Student: The target is a phospholipase D from Bacillota.

Target sequence: MKKYLGLLALVITIVNAGCTQAEPPKVNAAPEQNTAPATAPQDTPKETAKQQVTTNAEFAFTKADQHPEKILIDVISSAKETLDVAIHSITHPDIVAAIRDAKKRGVAVRVITDKTQSEGKAQGEALKILGSAGIPMKINSHSGLMHLKVTIADKKVVTTGSYNYSKAASTTNDEVLVVIREEGAAKTFTDEFEKMWNDTKGFKPIEKKTAKK

Starting minibinder sequence: MTEEELKEAQERVERAIEAFFNGLMDAVRENSPPGSEPAIIALEYLQEEKSEAVSDMEVAFEEALKQLRAQ

Folding the sequences together gives this model.
Amino acid sequence: MKKYLGLLALVITIVNAGCTQAEPPKVNAAPEQNTAPATAPQDTPKETAKQQVTTNAEFAFTKADQHPEKILIDVISSAKETLDVAIHSITHPDIVAAIRDAKKRGVAVRVITDKTQSEGKAQGEALKILGSAGIPMKINSHSGLMHLKVTIADKKVVTTGSYNYSKAASTTNDEVLVVIREEGAAKTFTDEFEKMWNDTKGFKPIEKKTAKK
Amino acid sequence: MTEEELKEAQERVERAIEAFFNGLMDAVRENSPPGSEPAIIALEYLQEEKSEAVSDMEVAFEEALKQLRAQ
Repeated sequence: MKKYLGLLALVITIVNAGCTQAEPPKVNAAPEQNTAPATAPQDTPKETAKQQVTTNAEFAFTKADQHPEKILIDVISSAKETLDVAIHSITHPDIVAAIRDAKKRGVAVRVITDKTQSEGKAQGEALKILGSAGIPMKINSHSGLMHLKVTIADKKVVTTGSYNYSKAASTTNDEVLVVIREEGAAKTFTDEFEKMWNDTKGFKPIEKKTAKK
Repeated sequence: MTEEELKEAQERVERAIEAFFNGLMDAVRENSPPGSEPAIIALEYLQEEKSEAVSDMEVAFEEALKQLRAQ
């Protein structure tokens, strides 16, 4: 690994030689908490930010024994019409089974996932199960990760957060699953999923694999 | 360096990353009982590290390509 990372660093340095030593770009995290003064000159829709959405959202923390996997499976199992899944890592057998079973119930299921995670044996087997059920699936073809952890049921319920659909996320990592039962939020996530699904430069279908040796 | 040479270098680096991580994952499988939960979790972490390494490599080569084209 280090030998090839050294080659990569050398390539960057040679290409940069016309300027100066490459400084890492200053990630000016803009001060994200320049608390916008609540007293902007207009007493206007900014006050809607005081309406927190905890009544319209549930939270499940793995380390608080709240079982994100069970809550996610309940959301998937409740889907009646559509199920859109954009997920970085999908290896958890019970979650894979729930998604497959949604397709078997007649739900219109679509999956977007990460190209490099999909080359892994465990995710490859999960995707074979989903593909055998007839679920259309895409991976990113762009550089970088497809790093979302999103499920949208019936265009009305969204799950998001840090929770990958894996055993490590369920048992070992500090994770949160957020469930949002709000049509405005669900529309926003659905619109983004549609853009990704229809972006033929950024995403491509997963080739179906027959049983491999 | 040409763009073709840069692409070839990227492909070599990607193969090396894959061979390294796939070798580690194979060693975990060979030294673990089938279905071992500690092994499953270890393999998930190794696959994540592989994906991050490939992503980092891709981003770095995209930056190198931009700088090459700006010359």

Tutor: All structures and binding outcomes here come from computation, not experiment.

Student: What happens if the binder changes glutamate 44 to methionine and glutamine 47 to threonine?

Tutor: It is predicted to bind far worse, so the start remains the working design. On the binder's second helix, Glu44 hydrogen-bonds to target Thr91 and the backbone of Lys167 and Ala168, while Gln47 bonds to target Thr116's backbone. Methionine lacks glutamate's polar tip, but the mutant cannot be placed reliably, and either mutation could be responsible.

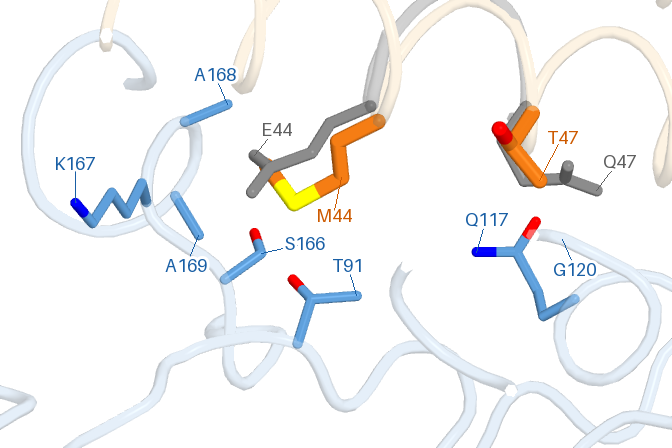
Glutamate 44 to methionine and glutamine 47 to threonine, overlaid on the earlier pose near target Thr91, Gln117 and Lys167, with old side chains gray, new ones orange and target residues blue. Here and below, any dashes link polar atoms that lie close in one sampled model; the text follows the consensus of the predictions, so the two can differ.

Student: What about glutamine 47 to tyrosine with alanine 60 to tryptophan?

Tutor: This is expected to be a much weaker binder. Gln47 lies against target Gly120, and Ala60 grazes target Leu8 and Ile12. Large rings may crowd these spots, though no trustworthy pose is available to check.

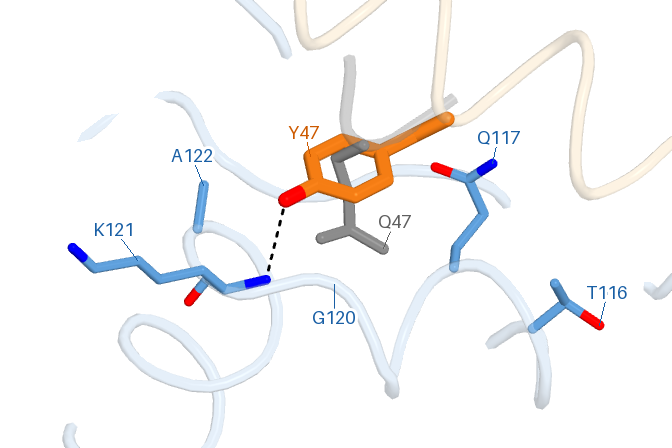
Glutamine 47 to tyrosine, near target Thr116, Gln117 and Gly120.

Student: And serine 55 to alanine with glutamate 62 to aspartate?

Tutor: The pair is predicted to stabilize the complex, and both enter the working design. The binder shifts, yet position 55 still rests on target Gly144 and Leu145, and position 62 still hydrogen-bonds to target Ser143. Alanine may suit that nonpolar loop patch better, but the two effects cannot be separated.

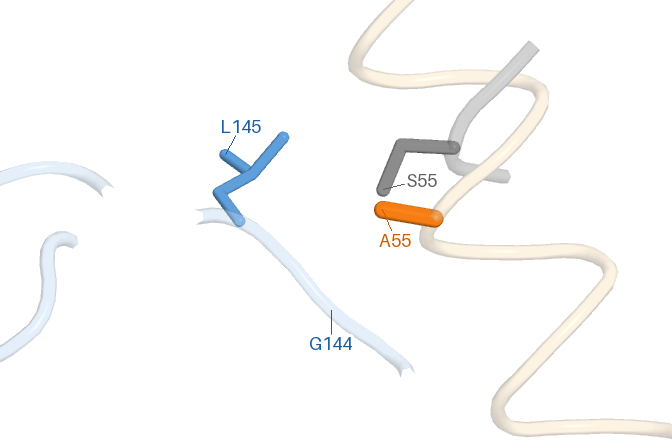
Serine 55 to alanine, beside target Gly144 and Leu145.

Student: How does asparagine 22 to aspartate fare?

Tutor: Predicted binding is about the same, so Asn22 stays. Neither side chain makes a lasting target contact from this first-helix position.

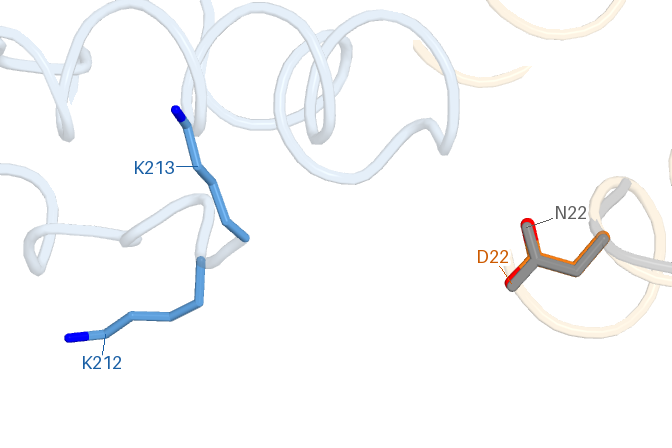
Asparagine 22 to aspartate, with target Lys212 and Lys213.

Student: What of isoleucine 17 to leucine, isoleucine 40 to threonine and glutamate 63 to arginine?

Tutor: The complex is predicted to be about as stable, and none is kept. Thr40 leans on target Lys167 as isoleucine does, Leu17 only brushes target Val15, and position 63 stays free. Binder Glu44 stops packing against target Ser166, with no evident net cost.

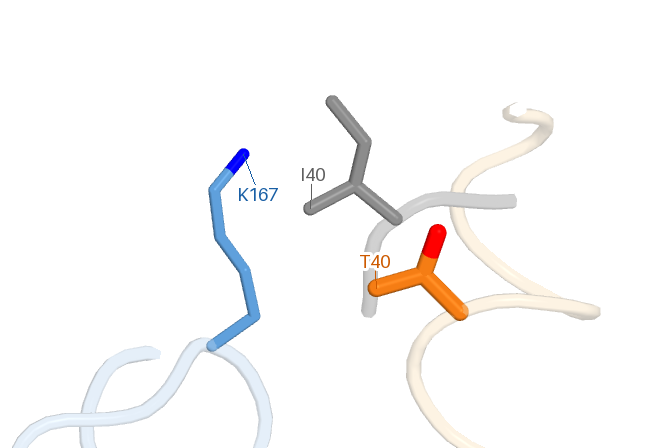
Isoleucine 40 to threonine, beside target Lys167.

Student: And glutamate 44 to glycine?

Tutor: That is predicted to destabilize the complex greatly. The hydrogen bonds to target Thr91, Lys167 and Ala168 vanish, and binder Ile40 leaves target Lys167. New contacts in the shifted pose, including a salt bridge from binder Glu49 to target Lys3, do not compensate. Glu44 looks like an anchor, although glycine may also loosen the helix.

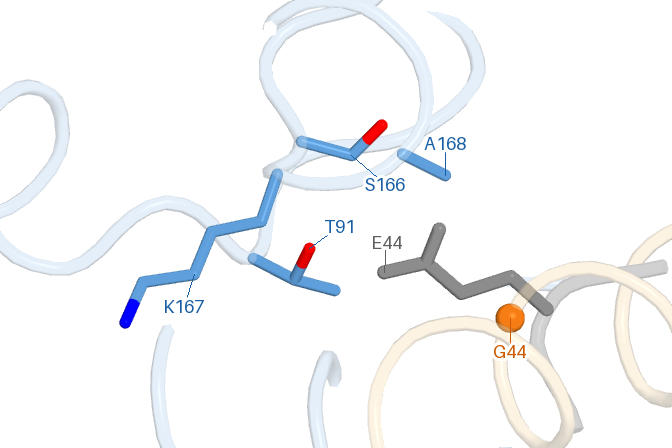
Glutamate 44 to glycine, near target Thr91, Ser166, Lys167 and Ala168.

Student: What follows from methionine 1 to valine with alanine 55 to tryptophan?

Tutor: The design is predicted to bind much worse. Met1 has no stable contact in the working design, whereas Ala55 sits against target Gly144 and Leu145. Tryptophan's bulk is the likelier cause, but the mutant has no dependable pose.

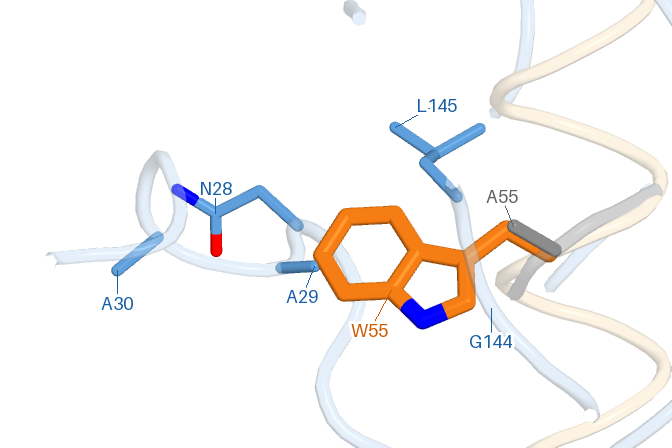
Alanine 55 to tryptophan, overlaid on the earlier pose near target Gly144 and Leu145.

Student: How about valine 54 to tyrosine and aspartate 62 to histidine?

Tutor: A far weaker binder is expected. Position 54 moves from target Thr116 to Lys115, and His62 loses aspartate's hydrogen bond to target Ser143. Either could matter, and new packing elsewhere, on target Val11 and Gly120, does not make up the difference.

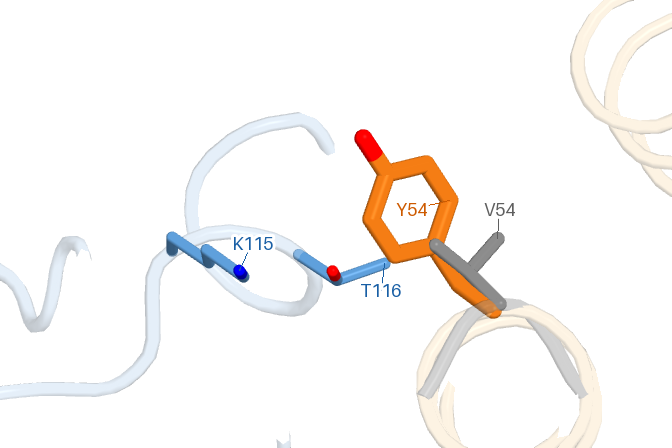
Valine 54 to tyrosine near target Lys115 and Thr116, with the old binder overlaid on the new pose.

Student: And glutamate 44 to threonine with serine 51 to tyrosine?

Tutor: Together they are predicted to destabilize the complex severely. Threonine is probably too short for Glu44's hydrogen bonds, and tyrosine may not fit where Ser51 nestles against target Thr116 and bonds to target Gln117. Both are inferences, since the mutant's placement is uncertain.

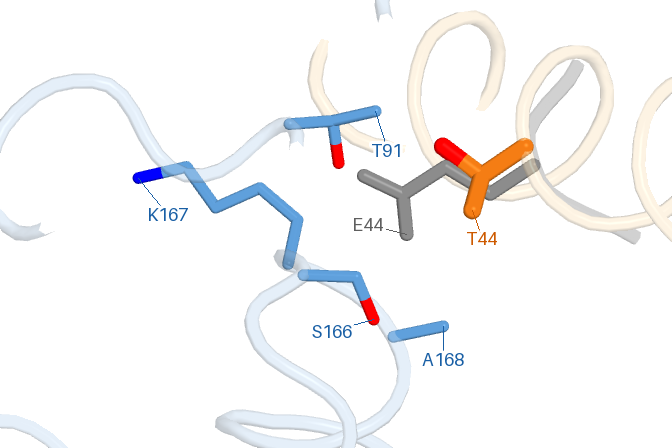
Glutamate 44 to threonine, overlaid on the earlier pose near target Thr91, Lys167 and Ala168.

Student: What do aspartate 56 to serine and glutamine 67 to glutamate do?

Tutor: They leave predicted binding essentially unchanged and are not adopted. Neither position holds a steady target contact in the working design or the mutant.

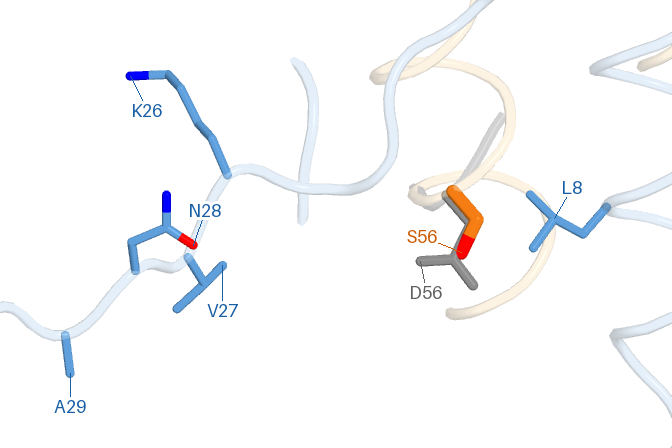
Aspartate 56 to serine, with target Leu8, Lys26 and Asn28.

Student: What about arginine 29 to glutamate, glutamate 52 to glutamine and aspartate 56 to alanine?

Tutor: This design is predicted to bind better and becomes the working design. On the first helix, Arg29 puts a positive charge beside target Lys121, whereas Glu29 forms a salt bridge with it. Gln52 skims target Leu145, position 56 stays free, and binder Ser51 loses its packing on target Gln117. Turning repulsion into attraction plausibly explains the gain, though that mutation is not tested alone.

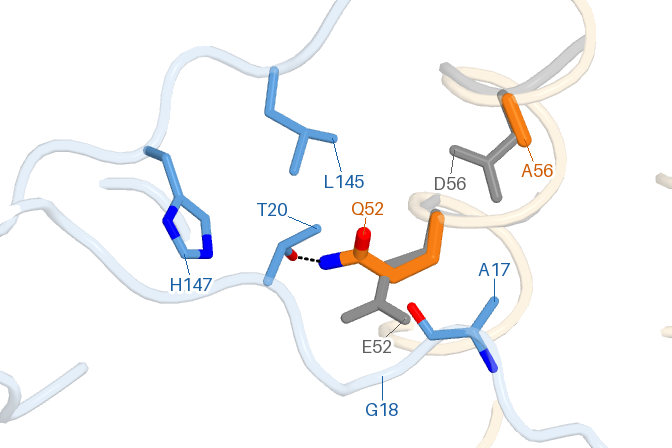
Glutamate 52 to glutamine and aspartate 56 to alanine near target Thr20, Leu145 and His147, with the old binder overlaid on the new pose.

Student: And alanine 9 to leucine?

Tutor: Binding is expected to be similar, so Ala9 remains. The larger side chain finds no consistent partner on the target either.

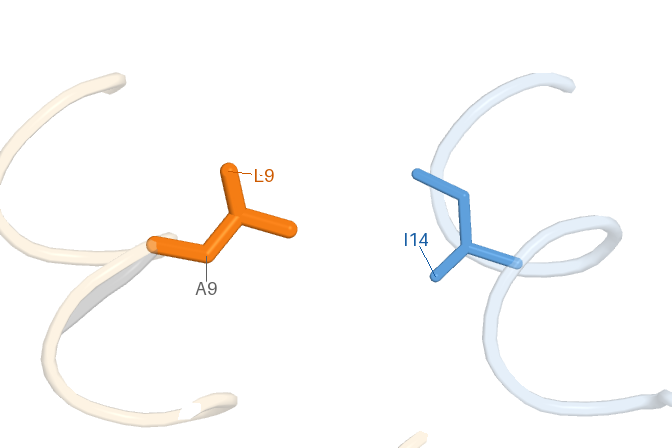
Alanine 9 to leucine near target Ile14, with the old binder overlaid on the new pose.

Student: How does proline 33 to lysine compare?

Tutor: Predicted stability hardly moves, and Pro33 stays. Neither residue engages the target from this loop. Elsewhere, binder Tyr45 gains packing on target Asn173, while binder Lys50 loses a salt bridge to target Glu119.

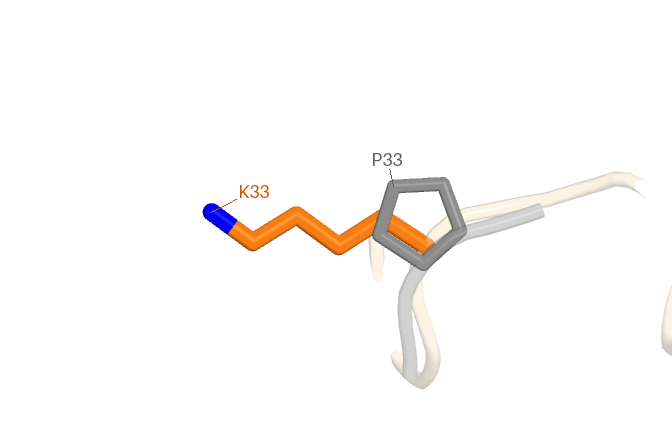
Proline 33 to lysine, with the old binder overlaid on the new pose and no target residue near enough to draw.

Student: What happens with isoleucine 41 to arginine?

Tutor: It is predicted to bind far worse. Ile41 rests against target Lys167 and Ala168, and the mutant has no reliable pose. A long, positive side chain probably suits this spot beside a lysine poorly.

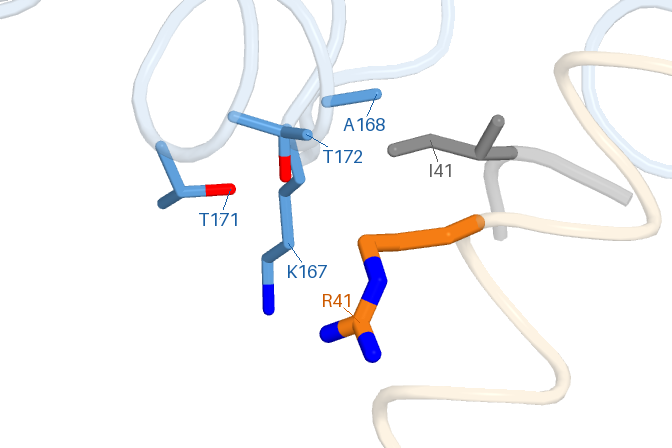
Isoleucine 41 to arginine, near target Lys167, Ala168 and Thr172.

Student: And isoleucine 41 to threonine with alanine 55 to glutamine?

Tutor: This too is expected to be a much weaker binder. Thr41 only grazes target Ala168 and Thr172, binder Ile40 leaves target Lys167, and binder Glu44 trades its hydrogen bond to target Thr91 for one to Ser166. Gln55 still meets target Gly144 and Leu145. Lost packing around position 41 seems likely to matter, but glutamine may contribute.

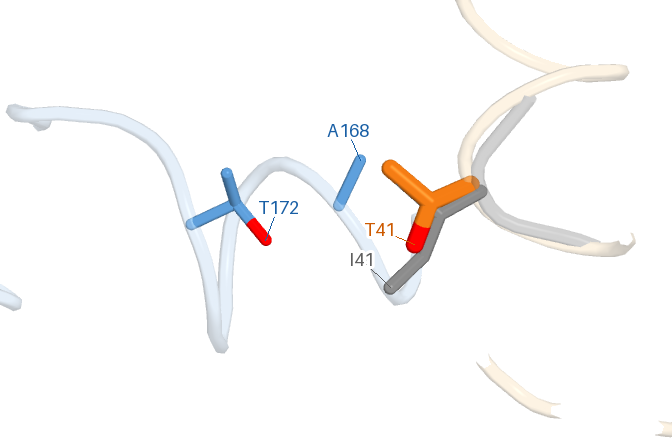
Isoleucine 41 to threonine near target Ala168 and Thr172, with the old binder overlaid on the new pose.

Student: What about glutamate 18 to lysine?

Tutor: It is predicted to stabilize the complex and joins the working design. Glu18, on the first helix, sits near the like charge of target Glu119, while Lys18 forms a salt bridge with it. In the shifted pose, binder Glu14 also stops crowding that charge. Better charge matching is the likely reason.

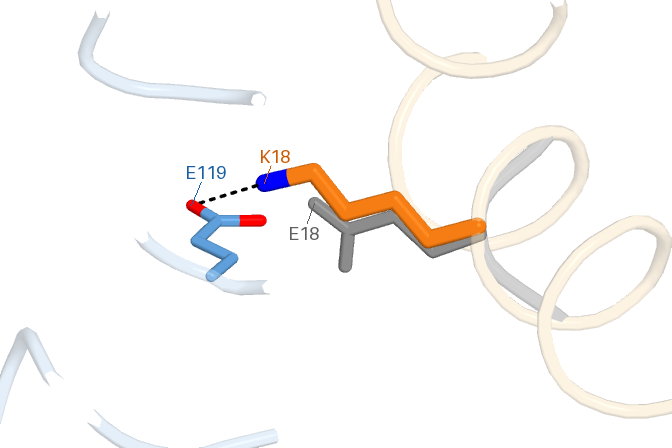
Glutamate 18 to lysine beside target Glu119, with the old binder overlaid on the new pose.

Student: And glutamine 52 to tyrosine with alanine 64 to methionine?

Tutor: The design is predicted to bind about equally well, so neither is kept. Tyr52 turns glancing contacts into packing on target Leu145 and a hydrogen bond to target His147, while position 64 stays free. The contacts do not explain why this brings no gain.

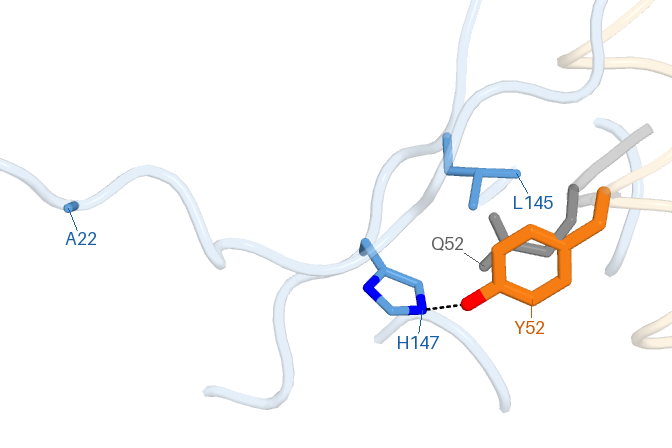
Glutamine 52 to tyrosine, near target Leu145 and His147.

Student: Which design is best overall?

Tutor: The one carrying Lys18, Glu29, Gln52, Ala55, Ala56 and Asp62. It is predicted to bind far better than the start, with a confidently modelled interface.

Its sequence: MTEEELKEAQERVERAIKAFFNGLMDAVEENSPPGSEPAIIALEYLQEEKSQAVAAMEVAFDEALKQLRAQ

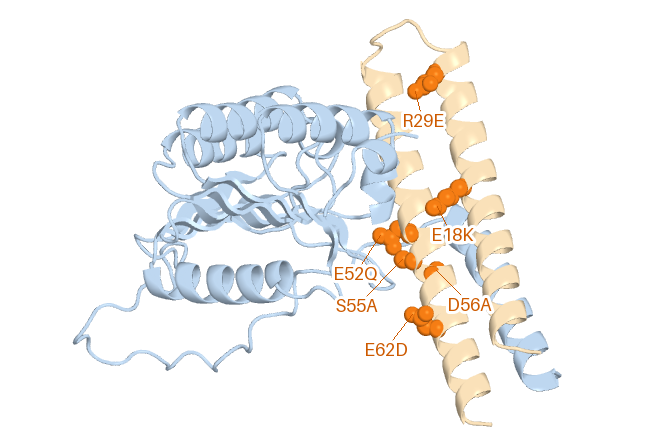
The final complex, with the target pale blue, the binder pale orange and side chains that differ from the start as orange spheres.

Student: So what does this target want from a binder?

Tutor: The predictions favor an interface carried by the binder's second helix. Glu44 supplies hydrogen bonds to target Thr91 and the backbone of Lys167 and Ala168, with nonpolar Ile41 packing alongside. They also favor keeping polar Gln47, small Ser51 and compact Val54 against target Thr116, small Ala55 against target Gly144 and Leu145, and an acidic residue at 62 for target Ser143. Binder Tyr45, Glu48 and Glu58 pair with target Asn173, His88 and Lys115 respectively, though no mutation tests them.

On the first helix, the predictions favor complementary charges: positive at 18 for target Glu119 and, less certainly, negative at 29 for target Lys121. They argue against replacing Glu44 or Ile41 and, from combined mutations only, against bulky rings at 47, 51, 54 and 55. Mutations confined to positions without target contacts offer little predicted benefit.